Side-chain changes in a minibinder against a BsuPI domain protein

The target was an intracellular proteinase inhibitor BsuPI domain-containing protein from unclassified Candidatus Peribacteria.

Target sequence: MRKFCVLFCSAAALLLSACSQEEHTLRVSQILIGSGTNEAEEIVVYKDSFLPSDKTFYAHVFTEGFFEPEEVTGAWWYVPQDRKIFETSVEVNPQYPVAKFVLTNTTERWAVGEYLFTVSRGKKQLGEKRITVLERGE

Starting binder sequence: QSLAEQIRELAKKAQRAMSDGKDLEAAYQAYEEAKQLYEEFVPKAPDRNEVQFIYFLLEINVEEYLDQ

Folding the sequences together gives this model.
């Protein structure tokens, strides 16, 4: 019985090391979606439902848990076809921890349907937010 | 004139044909032109990310129009 306890202590030490590493990993605390910003480039019209005639989706990603500059990627998907339609990458740092993404439709109208905004660091998805484009009165 | 600009103009033409004139044939013709440019030139385009986005919206909007 007493000799069995030594093996469990070694396993606990490995688990503690893994938890310590997660405390210093970039994470997303909030994703805000909207249709307009103010002069300070802050979203002031929060919404996740849009008309086909709307021009621009804004996505602002709030990040935390990191101490060095990091690159994050925002991607826009059209859900009915499971298709990535656009992506960009931006740098965040502890002084400016908000990644700002914008998608502007320059062709006239958005396709009706569900869209998905995702944010990732490398291949790891950190968060997502759904956006819907519907005709008026839907 | 960049590939993105060429496809954007065709996408606008198709959208106007659908919304203003309800001209299915003109919309489909503009879409077919954009499809040929896209398939032939997108692999070499320096503006590929923007071209893919514009072409995607054109494709979806025309397909939805045809399904009505």
């Amino acid at each position: 019985m007493r000799k069995f306890c030594v093996l469990f202590c070694s396993a606990a030490a490995l688990l503690l090391s893994a938890c310590s590493q997660e405390e210093h990993t970039l994470r997303v605390s909030q994703i805000l979606i909207g249709s307009g910003t103010n002069e300070a480039e802050e979203i002031v019209v929060y919404k996740d439902s849009f008309l086909p005639s709307d021009k621009t989706f804004y996505a602002h990603v709030f990040t935390e848990g990191f101490f060095e500059p990091e690159e994050v990627t925002g991607a826009w998907w059209y859900v009915p076809q499971d298709r990535k339609i656009f992506e960009t990458s931006v740098e965040v740092n502890p002084q400016y921890p908000v990644a700002k993404f914008v998608l502007t439709n320059t062709t006239e109208r958005w396709a009706v349907g569900e869209y998905l905004f995702t944010v990732s660091r490398g291949k790891k998805q950190l968060g997502e937010k759904r956006i819907t484009v519907l005709e008026r009165g839907e | 004139q960049s590939l993105a600009e060429q496809i954007r103009e065709l996408a606008k033409k198709a959208q106007r044909a659908m919304s203003d004139g309800k001209d299915l044939e003109a919309a489909y013709q503009a879409y077919e032109e954009a499809k040929q440019l896209y398939e032939e030139f997108v692999p070499k385009a320096p503006d590929r990310n923007e071209v893919q986005f514009i072409y995607f919206l054109l494709e979806i909007n025309v397909e939805e129009y045809l399904d009505q």

All structures and binding effects described here were computed, and none was measured experimentally.

The first mutant, E50L, was predicted to weaken binding relative to the starting design. It replaced an acidic side chain in the binder's third helix with a hydrophobic one. Neither sequence could be placed on the target with confidence, so no contact could explain the difference. The starting design remained the baseline.

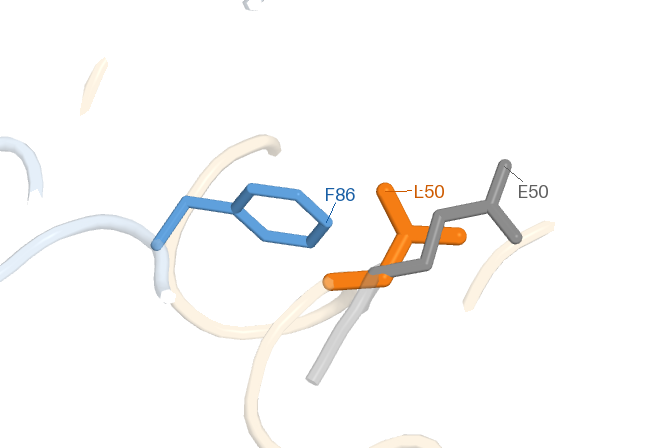
E50L beside target Phe86, with the old side chain in gray, the new one in orange and target residues in blue. Here and below, any dashes link polar atoms that lie close in one sampled model; the text goes by what most predictions agree on, which may be fewer bonds.

For E50D+L57K+N61S, the predicted effect was negative. These changes shortened two polar side chains in the third helix and put a positive charge in place of a leucine. The binding mode was still uncertain, leaving the cause unknown, and the mutant was discarded.

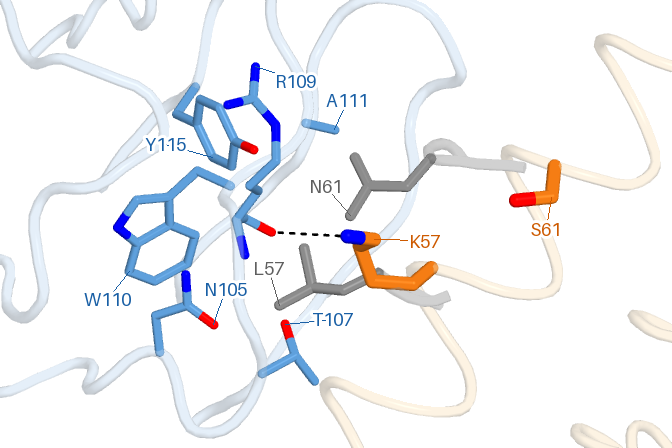
L57K and N61S with target Asn105, Thr107, Arg109, Trp110, Ala111 and Tyr115.

R8Q+F56E+E59M left predicted binding essentially unchanged. The binder lost a positive charge in its first helix, while in the third an aromatic residue became acidic and an acidic one became hydrophobic. Without a reliable model of either complex, the tie said little about these positions, and the baseline was kept.

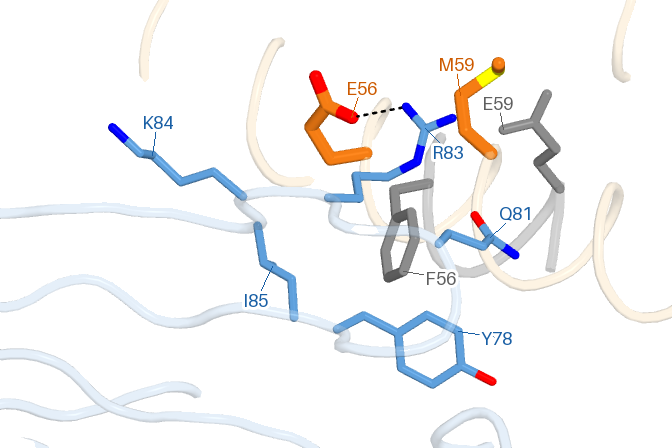
F56E and E59M with target Tyr78, Gln81, Arg83, Lys84 and Ile85.

A11F was computed to be unfavorable. It substituted a large ring for a methyl group in the binder's first helix, but the position of the binder remained too uncertain to identify any clash. Alanine was retained.

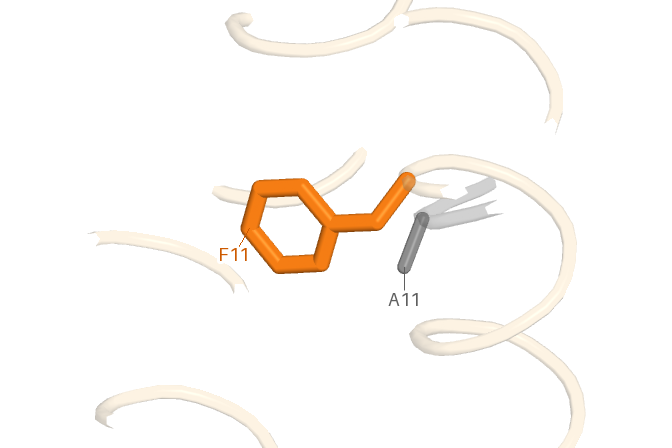
A11F with the old binder superimposed on the new pose and no target residue near enough to be drawn.

I54R was expected to reduce affinity. A branched hydrophobic residue in the third helix gave way to a long, charged one, again without a dependable structure to show why this mattered. The change was not kept.

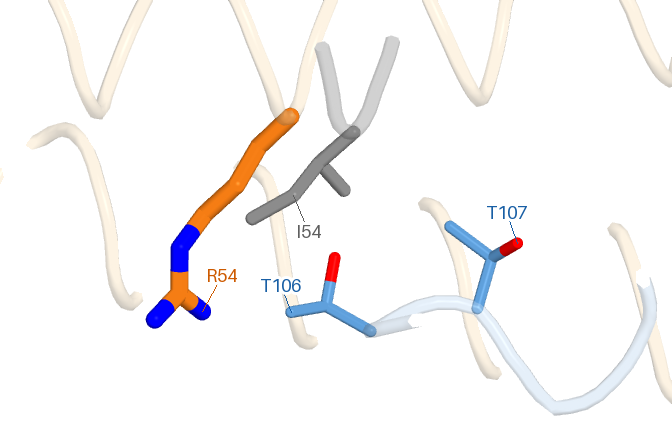
I54R with target Thr106 and Thr107.

F56Y was predicted to strengthen binding. The binder now adopted a well-defined position, with Tyr56 of its third helix lying against the target strand residues Arg83 and Ile85. Tyrosine keeps the flat ring of phenylalanine but adds a polar tip, which may suit a surface that is part charged and part hydrophobic. No hydrogen bond was identified for the hydroxyl, however, and there were no trustworthy earlier contacts for comparison. This mutant became the baseline.

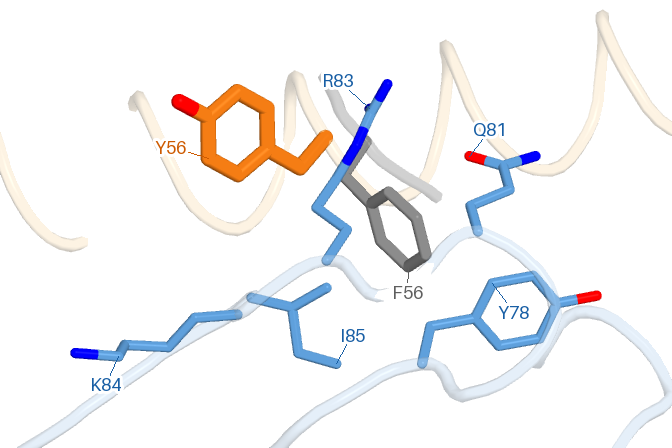
F56Y with target Tyr78, Gln81, Arg83, Lys84 and Ile85.

With E64Q, predicted binding was greatly improved. Near the end of the third helix, Glu64 had rested against target Tyr78 and formed a hydrogen bond with it. Gln64 gave up the packing, kept the bond and added another to the backbone of target Val112, while binder Phe53 gained contact with target Asn105. Glutamine is about the size of glutamate, but it is neutral and can donate hydrogen bonds as well as accept them, which probably made it a better partner for the target backbone. E64Q was carried forward.

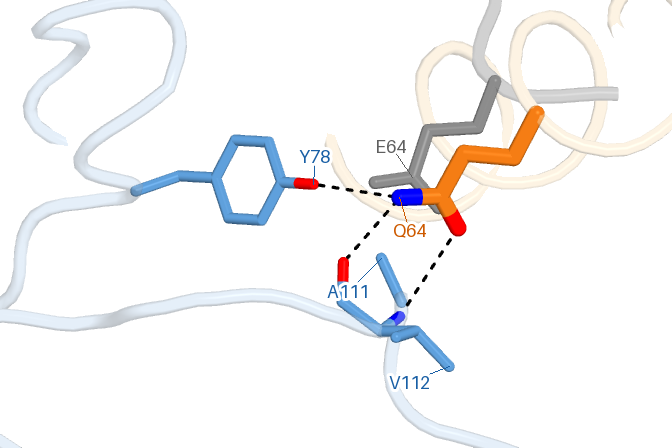
E64Q with target Tyr78, Ala111 and Val112.

K12A+E50Q+N61Q had little net effect on predicted binding. Binder Asn61 had only grazed target Arg109, Trp110 and Ala111, whereas the longer Gln61 hydrogen-bonded to the backbone of the first two and packed against the third. Binder Asn49 also settled against target Phe86. In the first helix, however, Ala12 kept the lysine's contact with target Glu108 but not with Thr107, and binder Arg8 lost its hydrogen bond to target Thr106. Position 50 stayed at the fringe of the interface. Gains and losses may have cancelled, and the baseline stood.

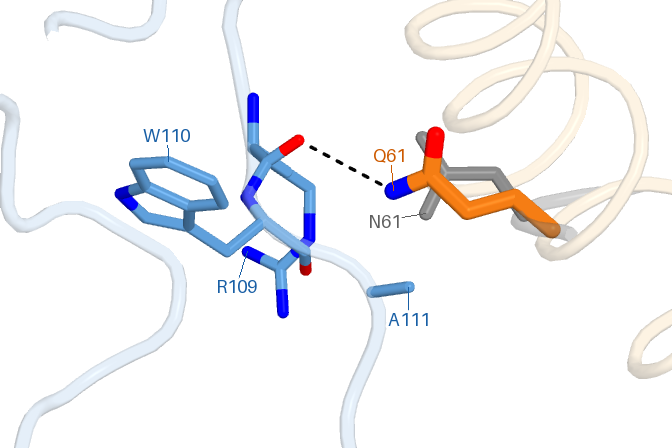
N61Q with target Arg109, Trp110 and Ala111.

Predicted binding was reduced by R8M+Q15A+I60L. Binder Arg8 had hydrogen-bonded to target Thr106, which Met8 scarcely reached. Binder Gln15 had bonded to target Thr107 and the backbone of Glu108 and Arg109, whereas Ala15 merely rested on Thr107. Leu60 covered target Tyr78 and Ala111 as isoleucine had. New contacts elsewhere, including those of binder Asn49 with target Phe86 and Glu87, apparently did not compensate. Loss of the first helix's polar hold on the target loop was a plausible cause, although the changes were not separated. None was kept.

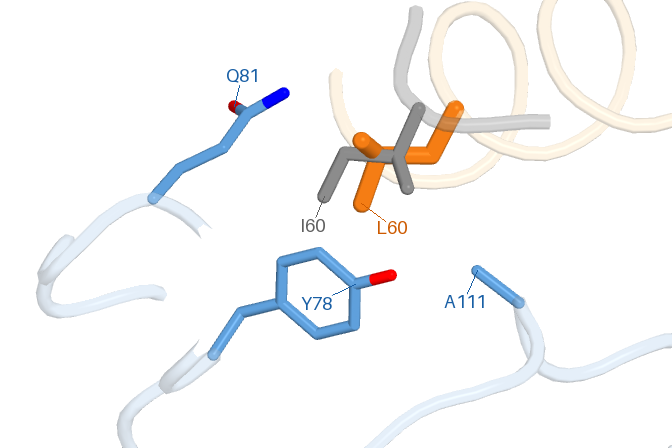
I60L with target Tyr78, Gln81 and Ala111.

The predicted effect of R16Y was negative. In the first helix, Arg16 had lain against target Glu108 and formed a salt bridge with it, but the uncharged Tyr16 found no lasting partner. Neighboring Gln15 also lost its hydrogen bonds to the target loop, although Asn49 and Asn61 in the third helix gained bonds to the target backbone. The charge pair thus appeared to help hold the first helix against the loop, and arginine was retained.

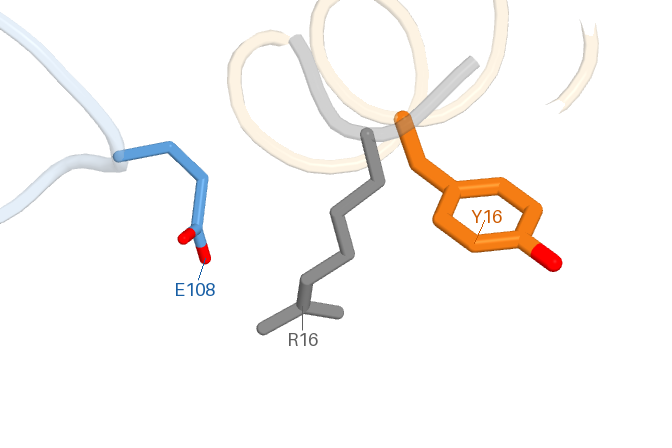
R16Y with target Glu108.

E59G+I60V+N61Y was expected to reduce affinity sharply. In the baseline's third helix, Glu59 formed a salt bridge with target Arg83, Ile60 packed against target Tyr78 and Ala111, and Asn61 lightly touched the loop around target Trp110. The mutant could no longer be placed reliably. Glycine removes the charge and tends to destabilize helices, valine offers less hydrophobic surface, and tyrosine might crowd the loop. Any of these could have contributed, and the set was rejected.

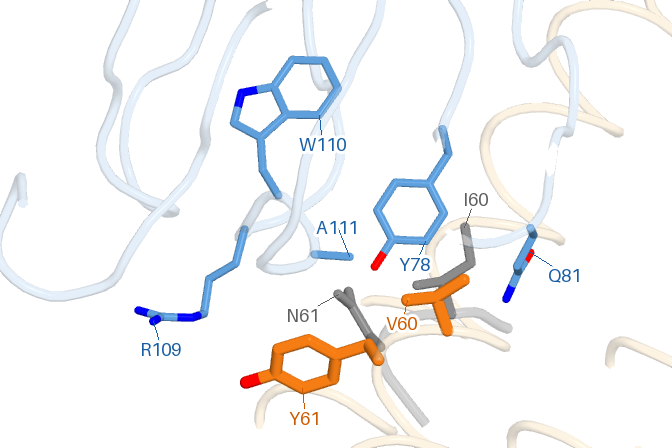
I60V and N61Y with target Tyr78, Gln81, Arg109, Trp110 and Ala111.

Q15D+V42I+N61K was expected to enhance affinity. Where Asn61 had made only glancing contact, Lys61 lay along target Arg109, Trp110 and Ala111 and hydrogen-bonded to target Thr107 and the Arg109 backbone. Its long, flexible chain and terminal amine seemed well suited to reaching oxygen atoms in this loop. Binder Asp15 kept the glutamine's packing and backbone bond with target Glu108 but lost the contacts with Thr107 and Arg109. Position 42, in the second helix, had no steady target contact before or after.

Elsewhere, binder Ala11 came to rest on target Thr107 and binder Asn49 on target Phe86, while binder Arg16 lost its packing against target Glu108 but kept the salt bridge. The contacts pointed toward Lys61, but its contribution was not tested alone. All three changes entered the baseline.

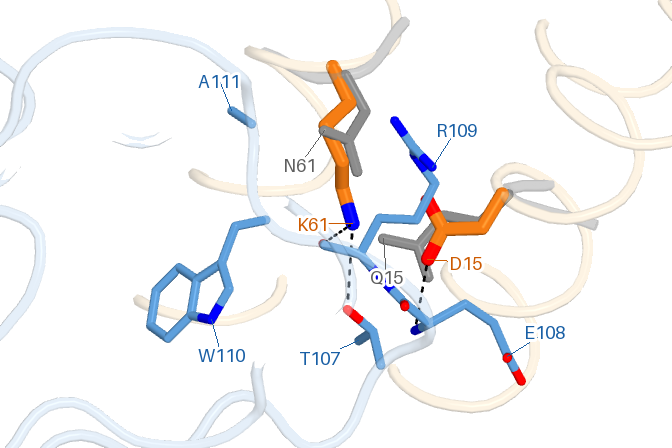
Q15D and N61K with target Thr107, Glu108, Arg109, Trp110 and Ala111.

A11M was computed to be strongly unfavorable. The methyl group of binder Ala11 had sat directly against target Thr107, and with methionine in its place the model lost its defined binding mode. Together with the earlier phenylalanine result, this suggested that position 11 had room only for a small side chain. Alanine stayed.

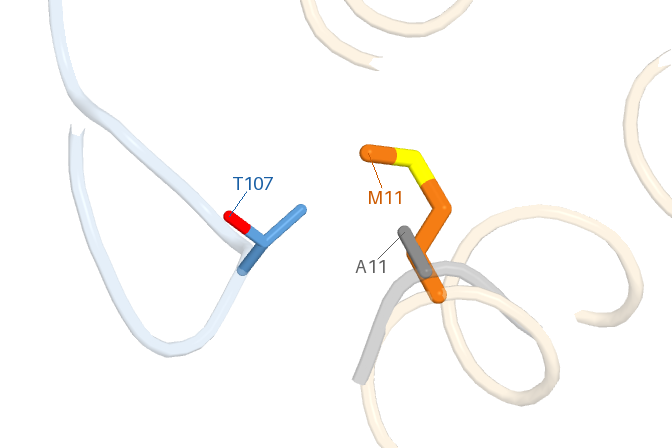
A11M with target Thr107.

R8Y+L57M+E63S was predicted to weaken binding. Like arginine, Tyr8 packed on target Thr106, but it hydrogen-bonded to that residue's backbone and also touched Thr107. Met57 kept the leucine's contacts with target Trp110 and Ala111 and extended to Tyr115. The short Ser63 lost the hydrogen bond that Glu63 had made with target Gln81, although binder Ile60 now touched that residue. Binder Ala11, Lys12 and Phe53 each lost some packing against the target loop. The added contacts may have come at the expense of the overall fit, and the baseline was kept.

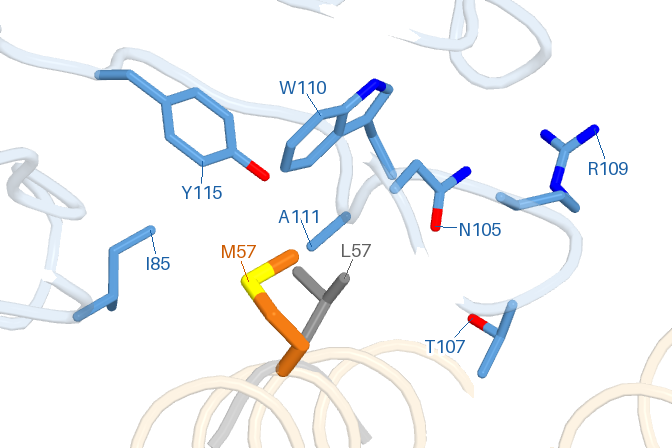
L57M with target Ile85, Asn105, Thr107, Arg109, Trp110, Ala111 and Tyr115.

For F53W+I60L+Q64K, predicted binding was greatly reduced. Binder Phe53 had nestled among target Ile85, Phe86, Leu103, Asn105 and Trp110, while Ile60 and Gln64 had engaged the patch formed by target Tyr78, Ala111 and Val112. No dependable complex emerged for the mutant. Tryptophan may have been too large for the phenylalanine's site, leucine branches differently from isoleucine, and lysine cannot accept hydrogen bonds as glutamine does. These possibilities could not be distinguished, and the mutant was discarded.

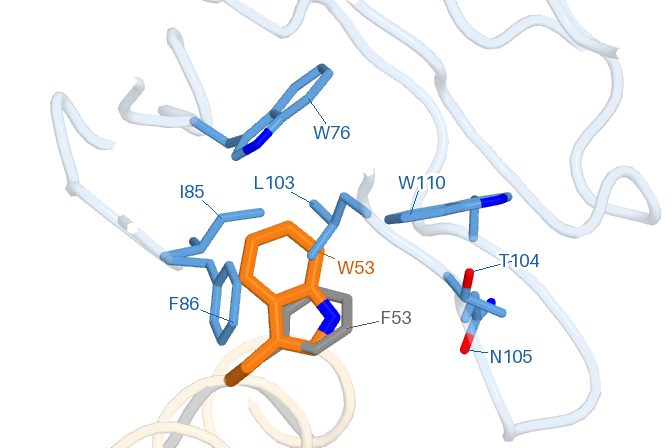
F53W with target Trp76, Ile85, Phe86, Leu103, Thr104, Asn105 and Trp110, the mutant being superimposed on the earlier design's pose.

D15H had a large negative predicted effect. His15 still packed against target Glu108 but exchanged the aspartate's bond to that residue's backbone for one to target Thr107. Binder Lys61 lost its own bond to Thr107 and lay close to the like charge of target Arg109. Binder Lys12 lost contact with target Glu108, and binder Phe53 shifted from target Asn105 to Thr104. Since Gln15 and Asp15 had both bonded to the loop backbone, whereas Ala15 and His15 had not, that interaction may have helped align the binder. The change was rejected.

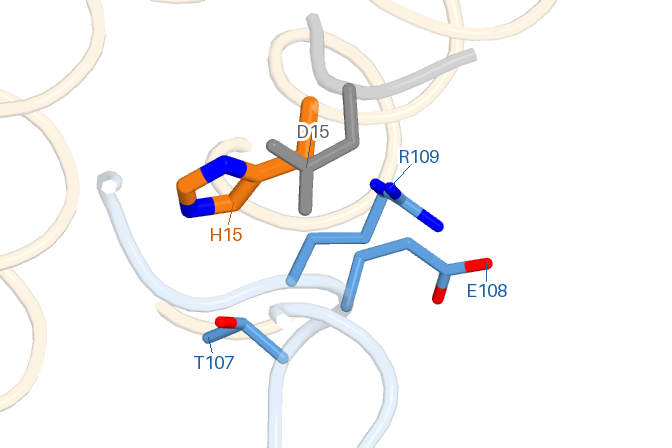
D15H with target Thr107, Glu108 and Arg109.

The best design was therefore Q15D+V42I+F56Y+N61K+E64Q, with a confidently modelled interface and much better predicted binding than the starting design.

Final binder sequence: QSLAEQIRELAKKADRAMSDGKDLEAAYQAYEEAKQLYEEFIPKAPDRNEVQFIYYLLEIKVEQYLDQ

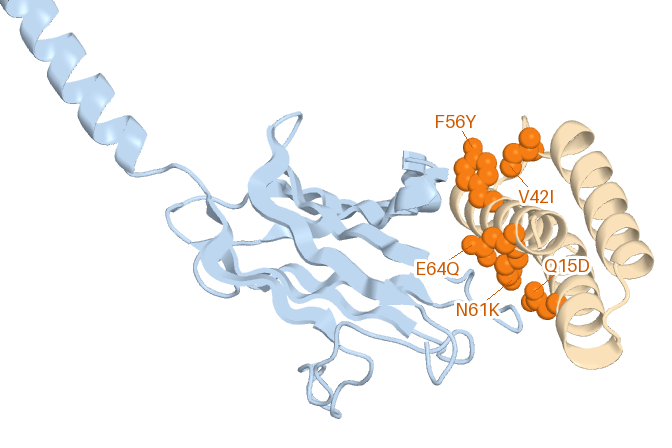
The final complex, with the target in pale blue, the binder in pale orange and the side chains that differ from the start as orange spheres.

For this target, the predictions favored a third helix with a hydrophobic center: Phe53 among target Ile85, Phe86, Leu103 and Trp110, Leu57 against target Trp110 and Ala111, and Ile60 against target Tyr78 and Ala111. The clearest gains came from tyrosine at 56, over target Arg83 and Ile85, and a neutral amide at 64, bonded to target Tyr78 and the Val112 backbone. With less direct evidence, they also favored Glu59 opposite target Arg83, Glu63 opposite target Gln81, and a long hydrogen-bond donor such as lysine at 61.

In the first helix, the predictions favored a close, polar fit to the target loop from Thr106 to Arg109. This meant Arg8 against target Thr106, a small residue at 11, a side chain at 15 able to bond to the loop backbone, and a positive charge at 16 for target Glu108. They argued against bulk at 11, histidine at 15 and loss of the salt bridge at 16. Mutants that altered Phe53 or Ile60 also fared poorly, though always in combination with other changes.